Side-chain replacements in a nanobody against a HAD family hydrolase

The target is a HAD family hydrolase from Corynebacterium.

Target sequence: MPEERAMELFQVYLKHYADSWRAYPDAVDALRRALATSATVGIFTNGAQDLQKDKLVRTGLWDDRLVMFATAQLGAAKPQPASYAAVLERLALPAESVLVIGDSLRNDVLGSRAAGMHAIHLDRTGAGEVASLREIEFA

Starting nanobody, numbered sequentially along the chain: QWQLVESGGGLVQAGGSLRLSCTASGFTDNSYVSGWYRQTAGNEREWVAFIDKNGITTYADSVKGRFTISRDNAKNTVYLQMNSLKPEDTAVYYCAAFDVRRGTFSWGQGTPVTVSS

Predicted structure:
């Protein structure tokens, strides 16, 4: 019988459109579902914390329970290995307990995997692992 | 409930090679064998290698260039080819599976590897 390890904490990386003030509807739903679990839910984003948080507030994605990991405050940007190490240090969790969901193959998926985290590649064209955040079940 | 079975561990001299296998049974379309971890007594599991459902691979720096992960979809089996083994590679090796829809992980029972100097 395989040993299932309950994911007590994982990070959900959700991007909104860089040139759009609208969140995808599946991103709002996915954040709500993830926040309903016992996991720590965070936003791991390149840029400055105040600017990136403002984008999330304006697009309806922000929730006060979210933890922001903005790379300007972390001291290193994705895909630099130091950015992922800084997230792990702040979480005080082993890398294999962290799940990153994102649409950037280089920054979200490959960089996170190289740091020992798990990652799901979201590609809305269907070239990734999921085409919509609705495909993910947050148990 | 699906299951993972590791095999291929054993005793090998430094510089030698081993191939580990992880065979999955009872998997749904939403799950795949995602990689390998290793653990020494009293320590946390250390990630070794990852392969996603599309075949994209990544490796821990400590094994890069020496270990190769691959998948045989027809057999529901993932392999870890370990070359140029060092005593530091001595550990119990666990394969892990990832359920994409649930965001959950499962572990096999482990297969011990001992690399003698």
């Amino acid at each position: 019988m395989p040993e299932e390890r309950a994911m007590e904490l994982f990070q959900v990386y959700l991007k909104h459109y860089a040139d759009s003030w609208r969140a995808y509807p599946d991103a709002v739903d996915a954040l709500r579902r993830a926040l309903a679990t016992s996991a720590t839910v965070g936003i791991f984003t390149n840029g400055a914390q105040d600017l990136q948080k403002d984008k999330l507030v304006r697009t309806g994605l922000w929730d006060d329970r979210l933890v922001m990991f903005a790379t300007a405050q972390l001291g290193a940007a994705k895909p630099q290995p130091a950015s992922y190490a800084a997230v792990l240090e702040r979480l005080a969790l082993p890398a294999e307990s962290v799940l990153v969901i994102g649409d950037s193959l280089r920054n979200d998926v490959l960089g996170s995997r190289a740091a020992g985290m798990h990652a799901i590649h979201l590609d809305r064209t269907g070239a990734g692992e999921v085409a919509s955040l609705r495909e993910i079940e947050f148990a | 409930q699906w299951q993972l079975v590791e095999s291929g561990g054993g005793l090998v001299q430094a510089g030698g090679s081993l191939r580990l296998s992880c065979t999955a049974s009872g998997f749904t379309d939403n799950s795949y064998v995602s990689g390998w971890y290793r653990q020494t007594a009293g320590n946390e599991r250390e990630w070794v290698a990852f392969i996603d459902k599309n075949g994209i691979t990544t490796y821990a720096d400590s094994v890069k260039g020496r270990f190769t992960i691959s998948r045989d979809n027809a057999k529901n089996t993932v392999y870890l080819q370990m070359n140029s083994l060092k005593p530091e590679d001595t550990a119990v090796y666990y394969c892990a599976a990832f359920d994409v829809r649930r965001g959950t992980f499962s572990w096999g029972q482990g297969t011990p590897v001992t690399v003698s100097s």

Nothing here is measured in a laboratory: both the structures and the effects of the replacements are computed predictions.

1. What does G103V, in the nanobody's CDR3, do? Prediction: It ranks higher and enters the parent sequence. Glycine only grazes target M7 and L99, whereas valine packs against L99, so added hydrophobic contact is a likely reason. Elsewhere, binder V33 meets target R113 and binder V100 meets target I120, while binder Y32 loses its hydrogen bond to target E129 and binder R102 its salt bridge to target E137.

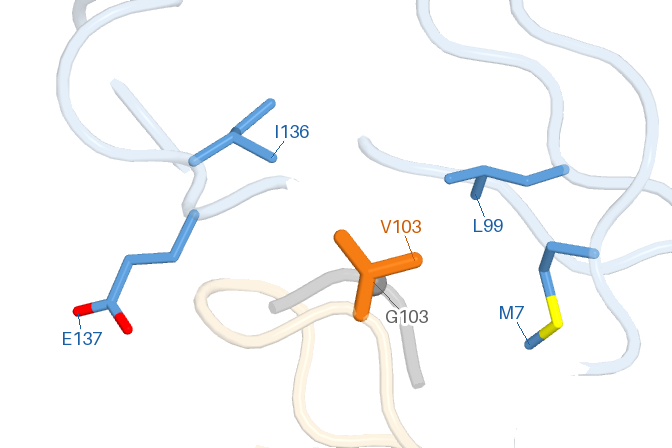
G103V, with the old residue in gray, the new side chain in orange, and target M7, L99, I136 and E137 in blue. Each close-up shows one of several predicted models, with close polar atoms joined by dashes; the text goes by what most predictions agree on, which may be fewer bonds.

2. How does S34G, in CDR1, compare with the parent sequence? Prediction: It is expected to enhance affinity and is kept. Neither serine nor glycine makes lasting contact with the target, so the contacts do not explain the gain.

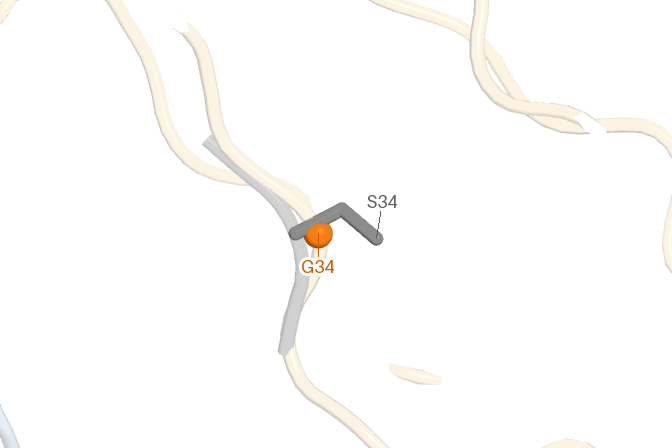
S34G, with no target residue near enough to draw.

3. What follows from T58F+R101Y, in CDR2 and CDR3? Prediction: The pair is strongly disfavored by the calculation and is dropped. F58 lies against target L110 and R113, as threonine does. Y101 keeps the backbone hydrogen bond with target E137 and touches V130 and E135, but lacks arginine's salt bridge to E135 and hydrogen bond to the E129 backbone. Losing a positive charge among these acidic residues may be costly, though this round cannot separate the replacements.

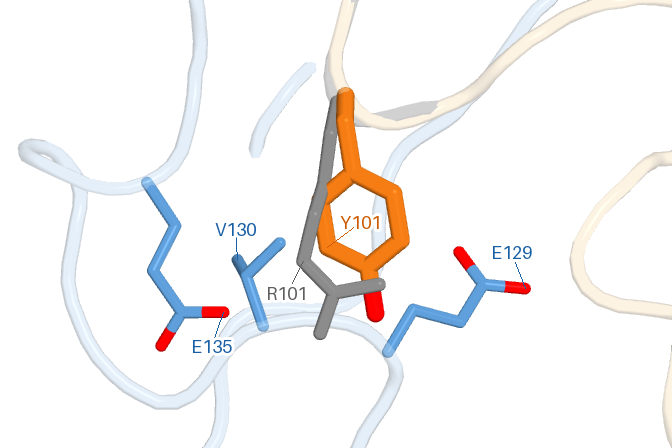
R101Y beside target E129, V130 and E135.

4. F98Y adds a hydroxyl to a CDR3 ring. How does it fare? Prediction: It ranks far lower, so F98 stays. Both rings contact target L99, H118 and I120, but in the variant neither Y98 nor binder F105 packs against target M7. This largely nonpolar patch probably accommodates a hydroxyl poorly.

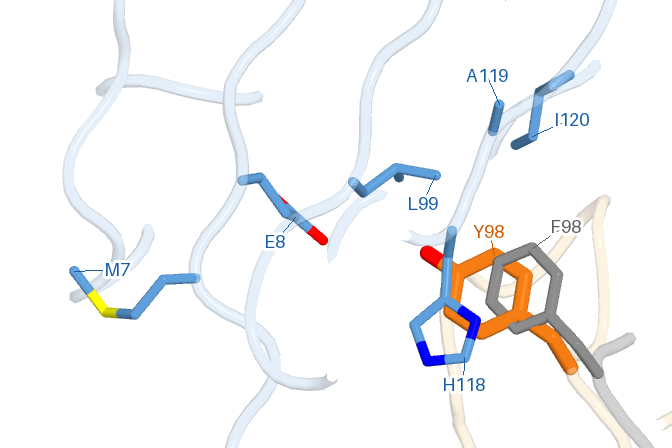
F98Y among target M7, L99, H118 and I120.

5. What happens when T58D puts an acid in CDR2? Prediction: It is predicted to weaken binding greatly and is discarded. Threonine rests against target L110 and R113, while aspartate merely brushes A114. Binder W47 also loses its packing with target R113 and G116. Although an arginine is nearby, the position seems to need snug contact more than a negative charge.

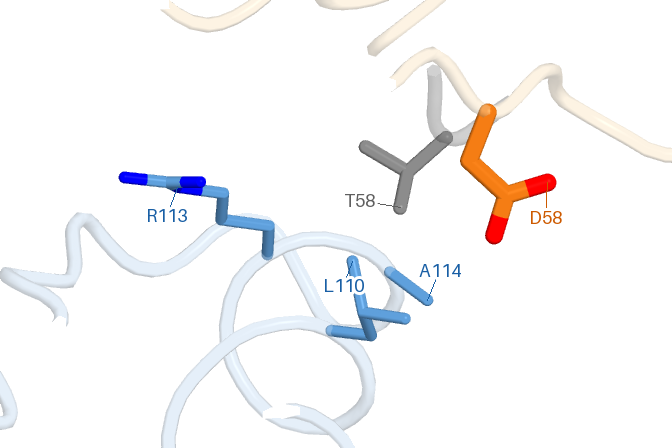
T58D near target L110, R113 and A114.

6. What is the effect of F98T+V100M, both in CDR3? Prediction: The pair is predicted to be severely damaging and is not kept. In the parent sequence, F98 covers target M7, L99, H118 and I120, and V100 touches target I120 and E129. The variant cannot be placed reliably, so its contacts are unknown. Removing the ring may uncover that patch, but the longer methionine could also contribute.

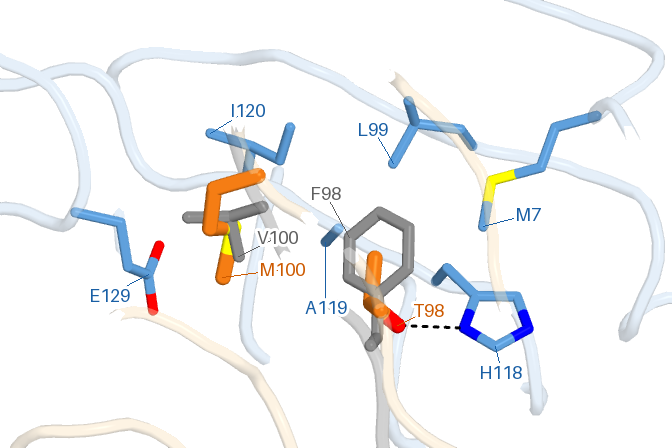
F98T+V100M with target M7, L99, H118, I120 and E129.

7. Where does S31N+F105K, in CDR1 and CDR3, rank? Prediction: It is favored by the calculation, and both replacements join the parent sequence. S31 has no stable partner, whereas N31 hydrogen-bonds to the backbone of target E129. F105 packs against target M7 and H118; K105 lies along target A6 and H118 and hydrogen-bonds to H118 and the E96 backbone. Binder K53 also gains a hydrogen bond to the backbone of target G128. Lysine may suit its site by combining a nonpolar stem with a polar tip, but neither replacement can be credited alone.

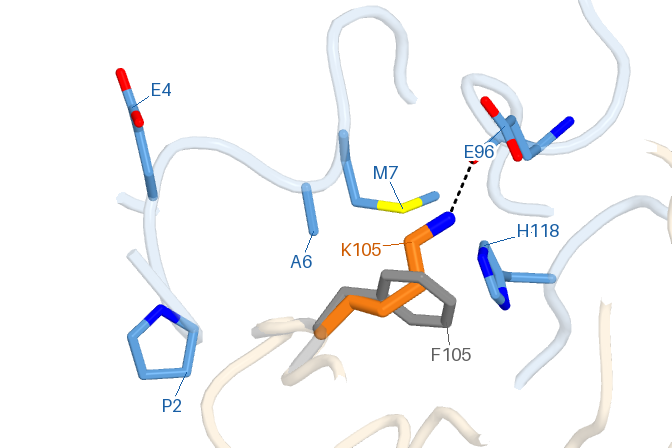
F105K with target A6, M7, E96 and H118.

8. D52W+R101S removes a charge from both CDR2 and CDR3. What results? Prediction: It is expected to reduce affinity sharply, and the parent sequence stands. There, binder D52 forms a salt bridge with target R113, despite lying near the like-charged E129, and binder R101 forms one with target E135. No dependable arrangement emerges for the variant. Neither new side chain can form a salt bridge, which plausibly contributes.

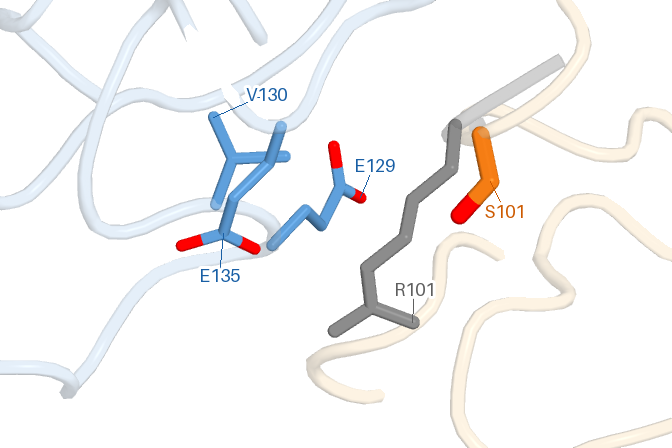
R101S, laid onto the parent sequence's pose, with target E129, V130 and E135.

9. What does R102N do in CDR3? Prediction: It is predicted to be tolerated, ranking about the same, and is not adopted. Arginine and asparagine both just skim target E137, so there appears to be little to lose.

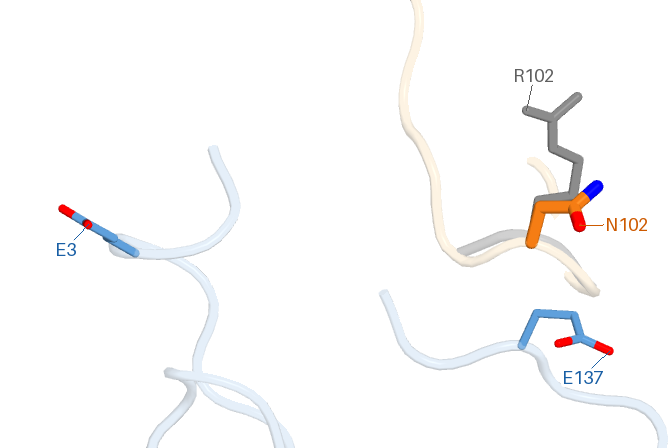
R102N near target E3 and E137.

10. How does T58F fare on its own? Prediction: It ranks lower, and threonine remains. Phenylalanine keeps the contacts with target R113 and A114 and adds L110, but binder W47 loses its packing with target R113, and binder F98 with target I120. The larger ring may gain locally while unsettling the fit elsewhere.

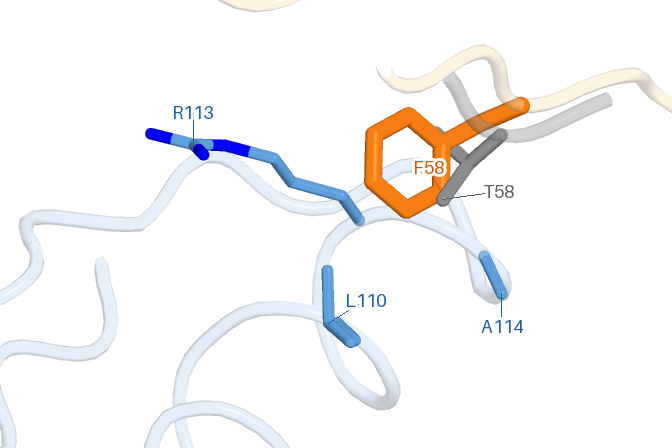
T58F beside target L110, R113 and A114.

11. What comes of shortening side chains in CDR1 and CDR3 with N31G+R101S? Prediction: Binding is predicted to weaken greatly, so neither is retained. In the parent sequence, N31 hydrogen-bonds to the backbone of target E129, while R101 pairs with target E135 and bonds backbone to backbone with E137. The variant's placement is uncertain. Loss of the side-chain interactions is a reasonable explanation, with each replacement's share unknown.

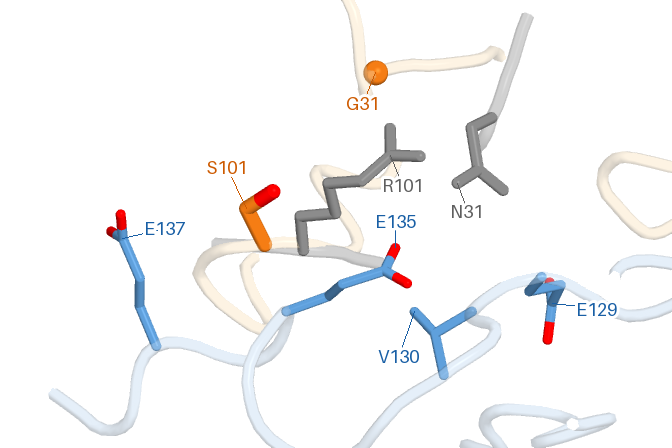
N31G+R101S with target E129, V130, E135 and E137.

12. K53Y+V103Y puts tyrosines in CDR2 and CDR3. How does it compare? Prediction: The calculation strongly disfavors it, leaving the parent sequence unchanged. Binder K53 hydrogen-bonds to the backbone of target G128 and leans on E129, while binder V103 sits against target F10 and L99. The variant has no trustworthy pose, so crowding at position 103 and lost charge at position 53 are only possibilities.

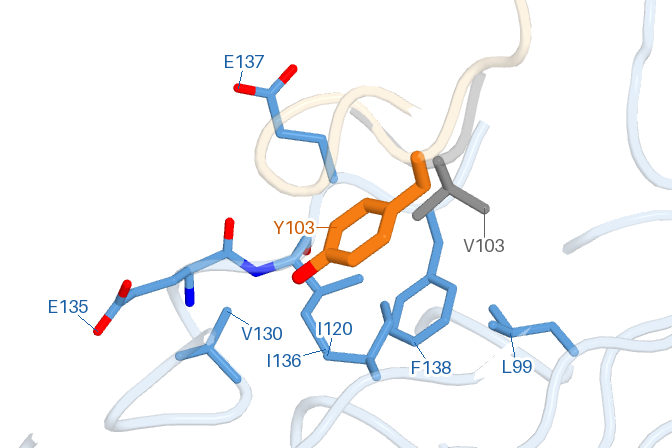
V103Y, laid onto the parent sequence's pose, with target L99, I120, I136 and E137.

13. What does T104R, in CDR3, change? Prediction: The ranking is essentially level, and T104 stays. Threonine lightly touches target E3 and A6, and arginine finds no steady partner, suggesting that this side chain contributes little.

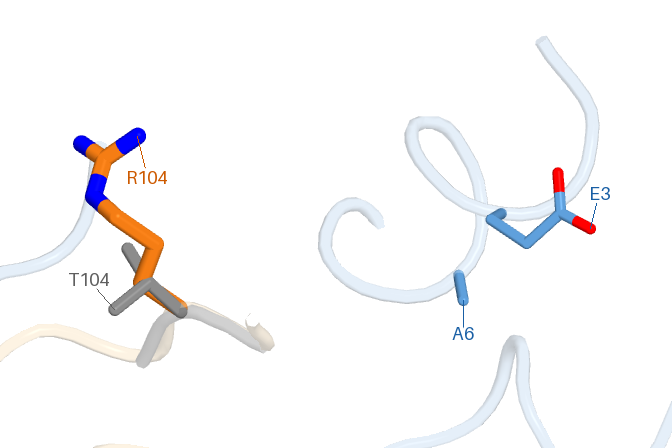
T104R near target E3 and A6.

14. What happens with N31Y+K105Y, in CDR1 and CDR3? Prediction: The pair ranks far lower and is set aside. Y31 only grazes target E129 and E135, without asparagine's hydrogen bond. Y105 still contacts target H118, but lacks lysine's packing with A6 and hydrogen bonds to H118 and E96. The missing polar bonds probably matter, though the round isolates neither position.

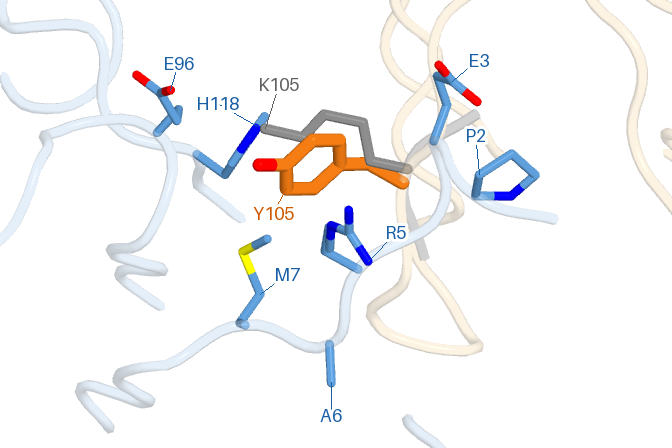
K105Y with target A6, M7, E96 and H118.

15. How does T58V+R102Y, in CDR2 and CDR3, fare? Prediction: It is predicted to be highly damaging and is not carried forward. In the parent sequence, T58 packs against target R113 and A114, and R102 scarcely reaches target E137. The variant cannot be positioned with confidence. Other replacements of T58 also rank lower, which casts suspicion on valine, but tyrosine may contribute, and the contacts do not explain so large a drop.

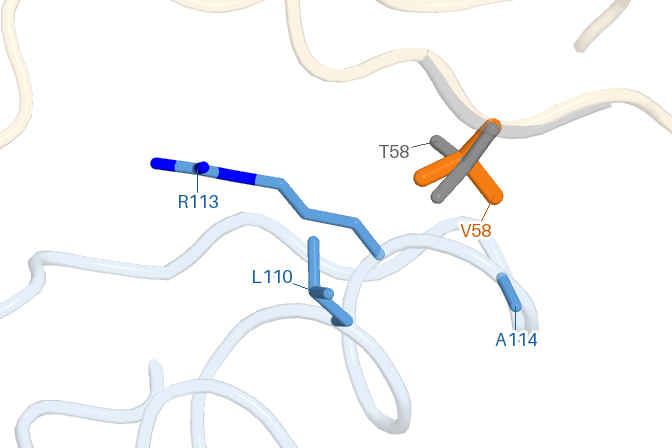
T58V, laid onto the parent sequence's pose, with target L110, R113 and A114.

The best design carries S31N+S34G+G103V+F105K. It ranks far higher than the start, and its interface is predicted with confidence.

Final sequence: QWQLVESGGGLVQAGGSLRLSCTASGFTDNNYVGGWYRQTAGNEREWVAFIDKNGITTYADSVKGRFTISRDNAKNTVYLQMNSLKPEDTAVYYCAAFDVRRVTKSWGQGTPVTVSS

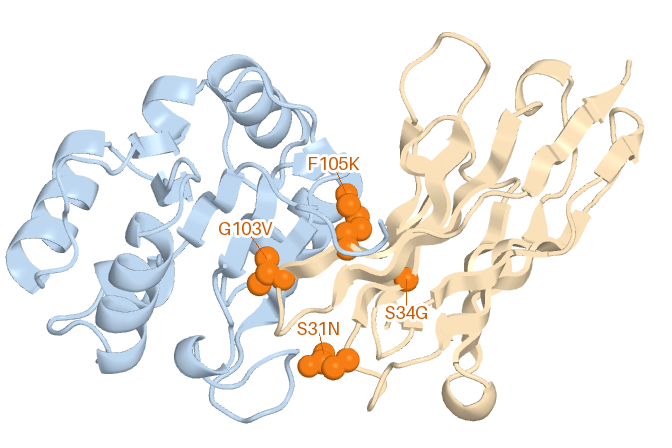
The final complex, with the target in pale blue, the binder in pale orange, and side chains that differ from the start as orange spheres.

Against this target, the predictions favor a nonpolar center in CDR3: binder F98 on target L99, H118 and I120, with valines at 100 and 103 reaching target I120 and F10 respectively. Alongside, the binder's aromatic W47 and F50 cover target R113 and G116, binder I56 meets target L110, and binder T58 fits against target R113 and A114.

Around that packing, they favor polar partners. Binder D52 and R101 form salt bridges with target R113 and E135, while binder N31, K53 and K105 hydrogen-bond to the target backbone at E129, G128 and E96, respectively. Glycine is preferred over serine at binder position 34 for reasons the contacts leave open, and R102N and T104R make little difference.

The calculations argue against a hydroxyl on the binder's F98 ring and against an acid or a bulky ring at position 58. They also disfavor every variant that replaces R101 or puts tyrosine at 31, 53, 102, 103 or 105, although that evidence comes only from paired replacements.